Researcher: The target is protein Maeo_0138 from Methanococcus aeolicus: MEKLSFEEGKFAVKFARINIECYLSGVHYVVDDLPPIFKKPRGVFTTLYTYPKRNLRGCIGIPEPVMPLIDALKEASISASVDDPRFPPVGRMELRDITIEISILTPPKLVEANSPADYLEKIKVGRDGLIIEYGTYRGLLLPQVPIEHNWDIGEYLANLCLKAGLPVDTWIKKKVNIYSFESQIFKELSPNGKIVEEK

The starting binder is a nanobody: EVQLVESGGGLVQAGGSLRLSCAASGFTVSDYLMGWYRQAPGKQRVVVASIKSRGRPYYANSVKGRFTISRDNAKNTVYLQMNSLKPEDTAVYYCARSIDGPHGWSVSWGQGTQVTVSS

A model of the two together, with the target as the first chain:
Amino acid sequence: MEKLSFEEGKFAVKFARINIECYLSGVHYVVDDLPPIFKKPRGVFTTLYTYPKRNLRGCIGIPEPVMPLIDALKEASISASVDDPRFPPVGRMELRDITIEISILTPPKLVEANSPADYLEKIKVGRDGLIIEYGTYRGLLLPQVPIEHNWDIGEYLANLCLKAGLPVDTWIKKKVNIYSFESQIFKELSPNGKIVEEK
Amino acid sequence: EVQLVESGGGLVQAGGSLRLSCAASGFTVSDYLMGWYRQAPGKQRVVVASIKSRGRPYYANSVKGRFTISRDNAKNTVYLQMNSLKPEDTAVYYCARSIDGPHGWSVSWGQGTQVTVSS
């Protein structure tokens, strides 16, 4: 199954919190009973928000499935807490004032297209995150991004090109690869509190 | 224009060492997440090691203790020192620059350098 169950999503959020706590305290965290889906390669983002103001405090991802999900989650959660250059490292006691949000990506699938028009038919704004690849450049946008900006699919594809460092019309003018994926978001409503899946 | 040029690959016997270099242009390596990936024939490309802008490294479990990632900011170059090489390390090795952001992510990488480890 490509998507996590709610219980698997809860595991991911709880693991991330414990993993960050252990890292900031200088102790090693070992997990014994790992749900099987966490052994498979998957992309993930960890996002930290202040509580209760909900200001962005850190956001780092390993979005491509280049390592097992558990390893990606471990690394992304630590990185969001201490390696985001926009923010100072999270303090040991500060985590009590932070909520954790975990975005888990489905494996990317190539969007088969014989012409640029095929993308308009096959990509659904609000459902699909996208990766564009052209030459040595890749760019990724999460599924919520076009909704947040009220983009139609043409605007979405243009901004995907910009994200990759490509001219806005590259998806029309050049033979590119575009991959689609979906995202599941599991988050704490309060620090170390109730966990929900965002729908 | 962003460019990443890998060098230092080759044929080496098991137990040997190689040092890969990634010369970067069009950006400053210390401002970004820099990484080494590898791809064996018929396998997907996987991360081997990375170094964050603040200098914290990551290593895949299969290479911990044997490989070391580093950078030389004056030469704008990232290195991968590979010691105690094994036949399973045989792959094309790619250097990559990654950019995380709140709305997405991007990566650029080079054309790769072949590493072959004979038994």

Modeller: All structures and binding effects here are inferred by computation, not measured.

Researcher: What happens with leucine in place of both Arg56 and Trp105 in the binder?

Modeller: The mutant ranks far worse than the start, which remains our template, the best design so far. In CDR2, Arg56 forms salt bridges with the target's helical Glu75 and Asp83. In CDR3, Trp105 lies against target Pro63, Glu64 and Leu140. Leucine supplies neither the charge nor the broad ring, but the mutant has no reliable pose, so its contacts are unknown.

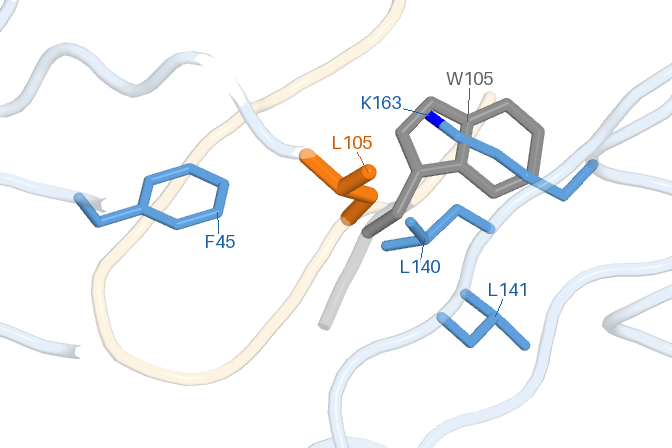
Leucine in place of Trp105 near target Phe45, Leu140 and Lys163, with the old binder overlaid on the new pose, the old side chain gray, the new orange and target residues blue. Dashes in these pictures mark polar contacts in a single prediction; only those that persist from model to model count as bonds in the text.

Researcher: And isoleucine in place of both Arg54 and Pro102?

Modeller: That is predicted to weaken binding greatly. Arg54 in CDR2 hydrogen-bonds to the target backbone at Val82 and Phe87, which an isoleucine side chain cannot do. Pro102 in CDR3 only grazes the target. The lost donor is a plausible cause, but the substitutions come together and the mutant cannot be placed with confidence.

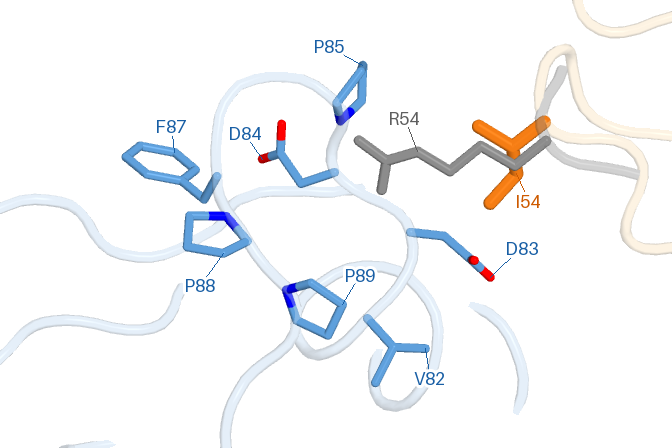
Isoleucine in place of Arg54, beside target Val82, Pro85 and Phe87.

Researcher: What about asparagine in place of Asp100?

Modeller: It ranks far worse. Asp100 in CDR3 rests against Ile60 on a target strand, and no dependable pose emerges for the mutant. Asparagine keeps the size and removes the charge, but that nonpolar contact does not explain so large an effect.

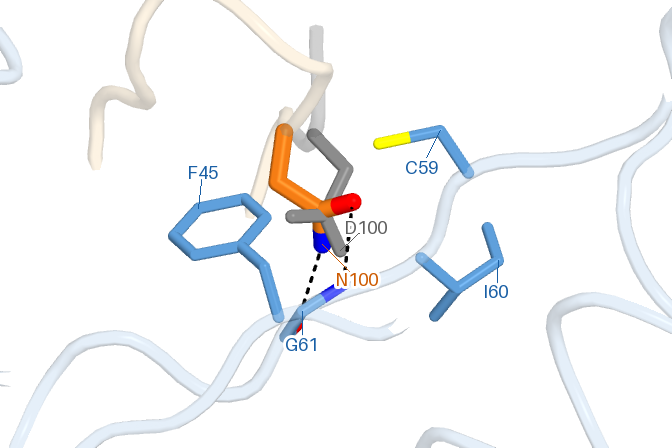
Asparagine in place of Asp100, near target Cys59, Ile60 and Gly61.

Researcher: Suppose that same asparagine comes with lysine in place of Arg54.

Modeller: The ranking is about level with the template, which stays. Lys54 keeps the bonds to the target backbone at Val82 and Phe87. Asn100 still meets target Ile60 and adds a hydrogen bond to the backbone of Gly61. Why asparagine is tolerated here but not alone is unclear.

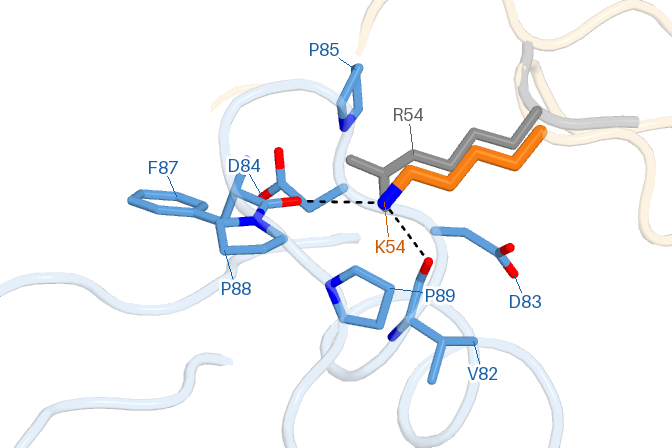
Lysine in place of Arg54, beside target Val82, Asp84 and Phe87.

Researcher: How about valine in place of Ser53, with lysine in place of Arg54?

Modeller: The pair is expected to help slightly, and this mutant becomes the template. Ser53 hardly reaches Pro85 in a target loop, whereas valine sits against it, a reasonable match of nonpolar surfaces. Lys54 contacts target Asp83 and Pro85 and bonds to the backbone of Asp84 and Phe87. Binder Asp100 loses its contact with target Ile60.

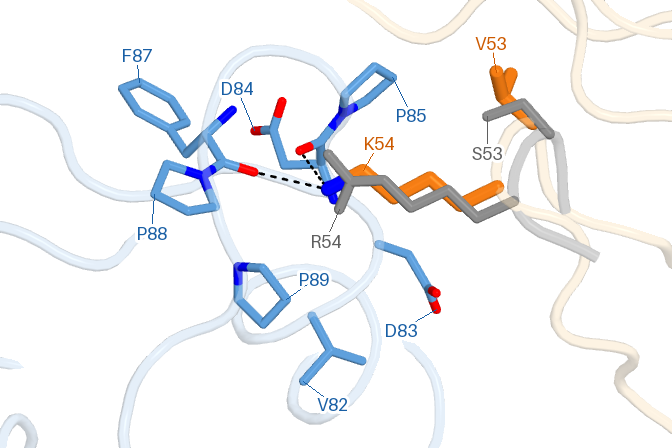
Valine in place of Ser53 and lysine in place of Arg54, around target Asp83, Asp84, Pro85 and Phe87.

Researcher: What of leucine in place of Trp105 and histidine in place of Val107?

Modeller: They are predicted to destabilize the complex. Leu105 retains the backbone hydrogen bond with target Leu140 and still touches Pro63 and Glu64. His107 bonds to target Glu64 but gives up valine's packing and backbone pairing with target Arg138. Either that lost strand pairing or the smaller side chain at 105 could be responsible.

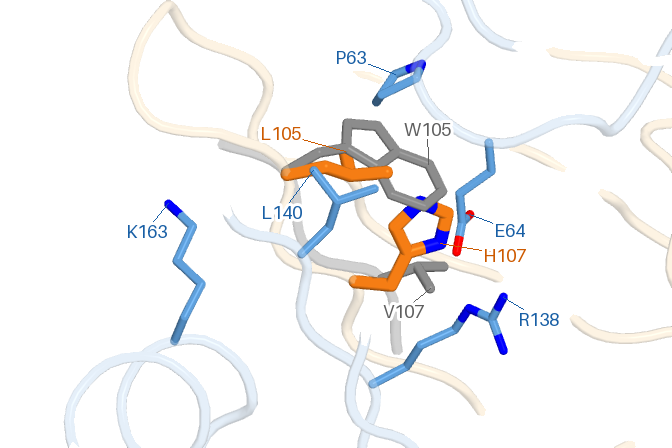
Leucine in place of Trp105 and histidine in place of Val107, with target Glu64, Arg138 and Leu140.

Researcher: And arginine back in place of Lys54?

Modeller: Predicted binding is essentially unchanged, so the template keeps lysine. Arginine bonds to the target backbone at Val82 and Phe87 rather than Asp84 and Phe87. Either long, positive donor seems to suit this loop, suggesting that Val53 supplies the earlier slight gain.

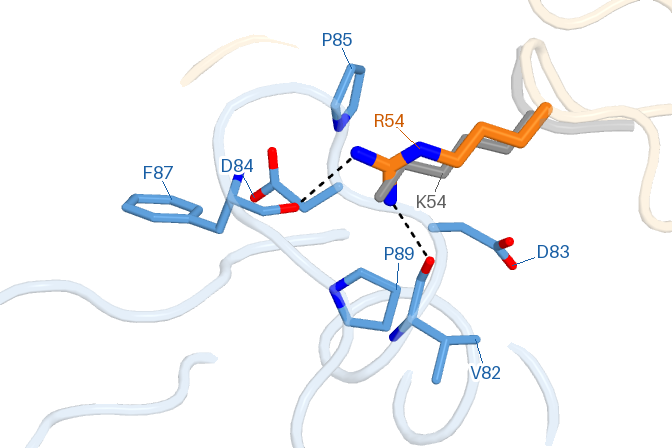
Arginine in place of Lys54, near target Val82, Asp84 and Phe87.

Researcher: What does tyrosine in place of Pro102 do?

Modeller: It is predicted to strengthen binding and is carried into the template. Proline merely brushes target Arg86. Tyrosine lies against target Leu56 and Cys59 and hydrogen-bonds to Tyr49. Its ring probably fills unused space while offering a polar group to that target tyrosine.

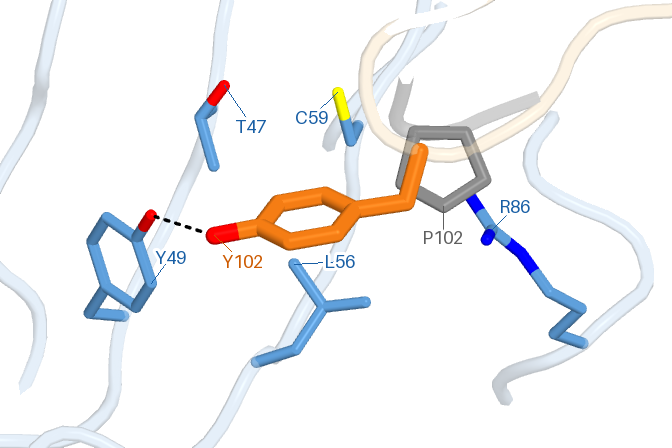
Tyrosine in place of Pro102, among target Tyr49, Leu56, Cys59 and Arg86.

Researcher: Next, valine in place of Lys52 and asparagine in place of His103?

Modeller: This mutant ranks far worse. Lys52 in CDR2 forms a salt bridge with target Glu75, which short, neutral valine cannot replace. His103 in CDR3 pairs with the backbone of target Leu142, lies against Gln144 and Val145, and bonds to Glu148, while asparagine only skims that patch. Both losses may contribute.

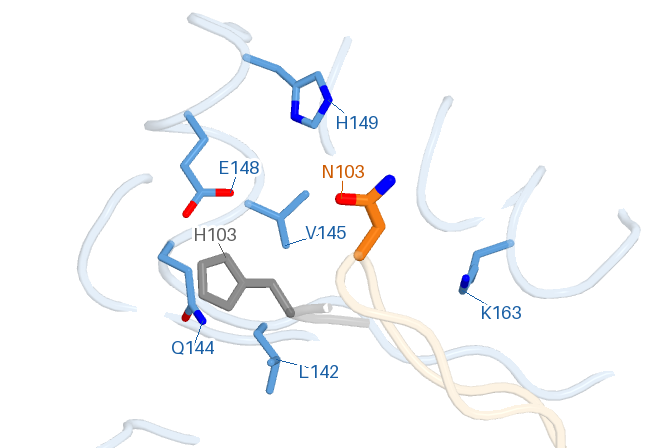
Asparagine in place of His103, near target Leu142, Val145 and Glu148.

Researcher: And tyrosine in place of Arg56, with leucine in place of Ser108?

Modeller: Together they are expected to hurt badly. Tyr56 touches target Tyr23 but loses arginine's salt bridges to Glu75 and Asp83 and its hydrogen bond to Ser79. Leu108 in CDR3 meets target Tyr137 more fully than serine does. The added packing apparently cannot make up for removing a positive charge from the acidic helix.

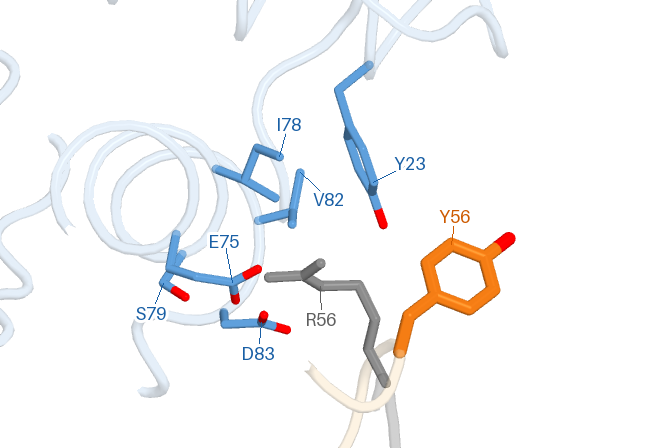
Tyrosine in place of Arg56, with target Tyr23, Glu75, Ser79 and Asp83.

Researcher: What about leucine in place of Arg56 alone?

Modeller: It is predicted to diminish binding sharply. The mutant's placement is too uncertain to read contacts from, but leucine cannot reproduce arginine's bonds to target Glu75, Ser79 and Asp83. This isolates Arg56 as important, probably for its charge and reach.

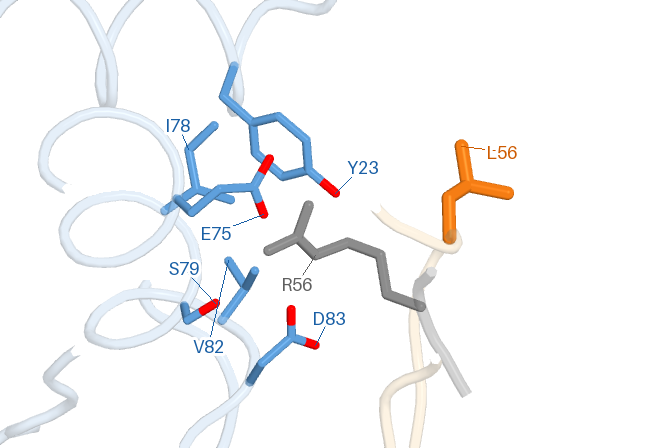
Leucine in place of Arg56, near target Glu75, Ile78 and Asp83.

Researcher: How do tryptophan in place of His103 and tyrosine in place of Ser108 fare?

Modeller: The mutant ranks worse. Trp103 contacts target Val145 and Glu148 but lacks histidine's backbone pairing with Leu142. Tyr108 settles against target Thr136 and Tyr137, which serine scarcely reaches. The bulky tryptophan may pull the binder's backbone out of position, though tyrosine could share the blame.

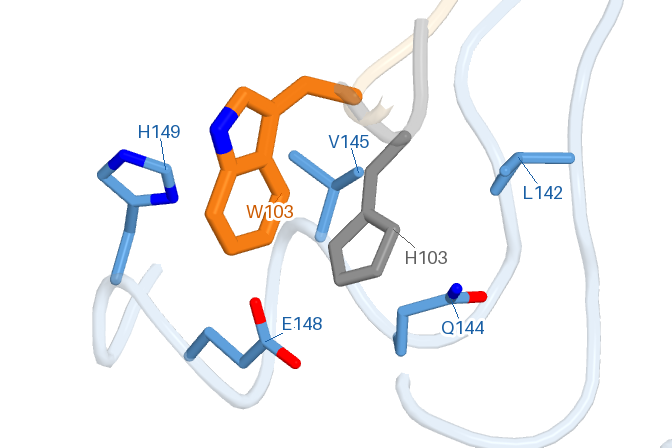
Tryptophan in place of His103, beside target Leu142, Val145 and Glu148.

Researcher: And leucine in place of His103?

Modeller: It ranks about the same, so histidine stays. Leucine loses the hydrogen bond to target Glu148 but preserves the backbone pairing with Leu142 and the packing against Leu142, Gln144 and Val145. Since asparagine and tryptophan both lose that pairing, fit seems to matter more here than the side-chain hydrogen bond.

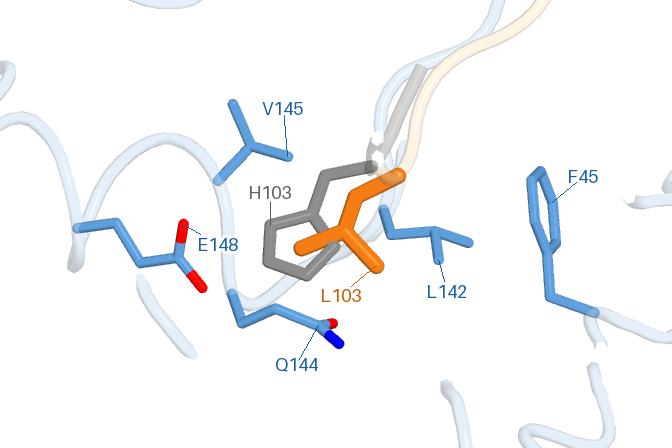
Leucine in place of His103, with target Leu142, Gln144 and Val145.

Researcher: What about tyrosine in place of Lys52 and arginine in place of Trp105?

Modeller: The combination is predicted to weaken binding. Tyr52 replaces the salt bridge to target Glu75 with a hydrogen bond. Arg105 gains a salt bridge with target Glu64 and keeps the backbone bond to Leu140, but no longer packs against that leucine. Lost charge at 52 or lost aromatic surface at 105 may outweigh the new bonds.

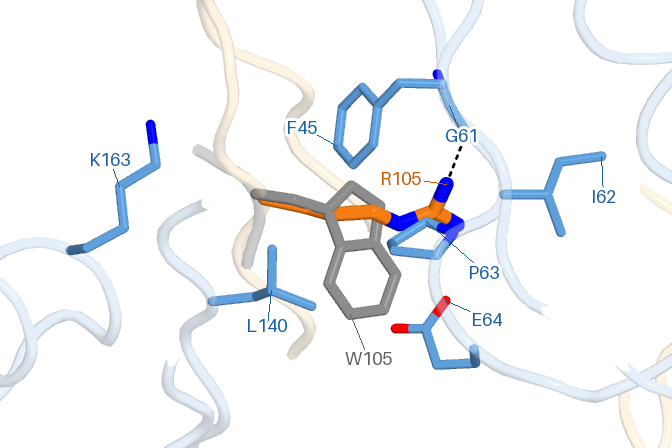
Arginine in place of Trp105, near target Gly61, Pro63, Glu64 and Leu140.

Researcher: And arginine in place of Lys54, with asparagine in place of Asp100?

Modeller: This pair is predicted to stabilize the complex and joins the template. Arg54 keeps lysine's bonds to the target backbone at Asp84 and Phe87, adds Val82 and rests against Pro89, as its broader charged tip may allow. Asn100 retains aspartate's contacts with target Ile60 and Gly61. Neither substitution helps alone on earlier templates, so the gain seems to depend on context.

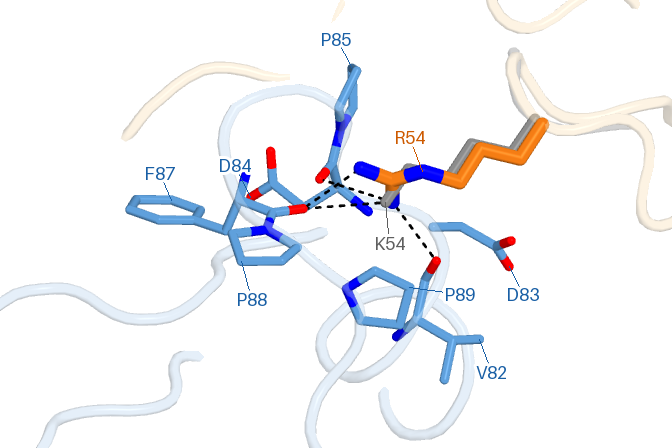
Arginine in place of Lys54, alongside target Val82, Asp84, Phe87 and Pro89.

Researcher: Which design is best overall?

Modeller: That last mutant: EVQLVESGGGLVQAGGSLRLSCAASGFTVSDYLMGWYRQAPGKQRVVVASIKVRGRPYYANSVKGRFTISRDNAKNTVYLQMNSLKPEDTAVYYCARSINGYHGWSVSWGQGTQVTVSS

It differs from the start by Val53, Asn100 and Tyr102, ranks far better, and has a confidently predicted interface.

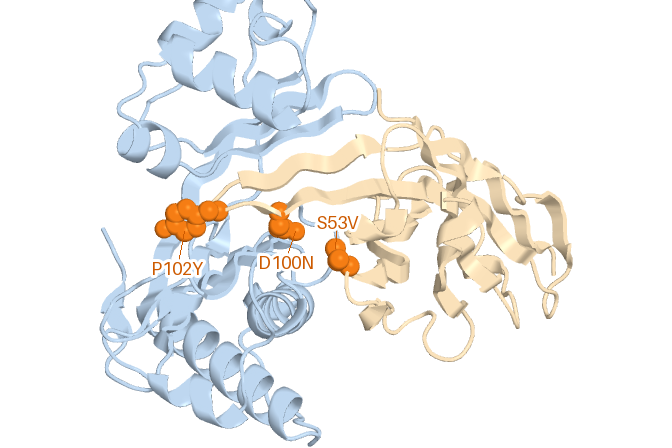
The whole final complex, with the target pale blue, the binder pale orange and the side chains that differ from the start as orange spheres.

Researcher: So what does this target want from a binder?

Modeller: In CDR2, the predictions favor positive side chains facing target Glu75 and Asp83, most clearly Arg56 and probably Lys52. They also favor valine at 53 against target Pro85, and arginine or lysine at 54 to bond with that loop's backbone.

In CDR3, they favor tyrosine at 102, reaching target Tyr49, Leu56 and Cys59, a medium-sized histidine or leucine at 103, and probably tryptophan at 105 and valine at 107. The backbones at 103, 105 and 107 pair with target Leu142, Leu140 and Arg138, respectively. Asparagine at 100 suits only some combinations. Binder Tyr37, Val47 and Tyr58 cover the target's Val66 and Met67 patch, although no mutant tests them.

The predictions argue against removing CDR2's positive charges or trading CDR3's backbone pairing for extra side-chain contacts.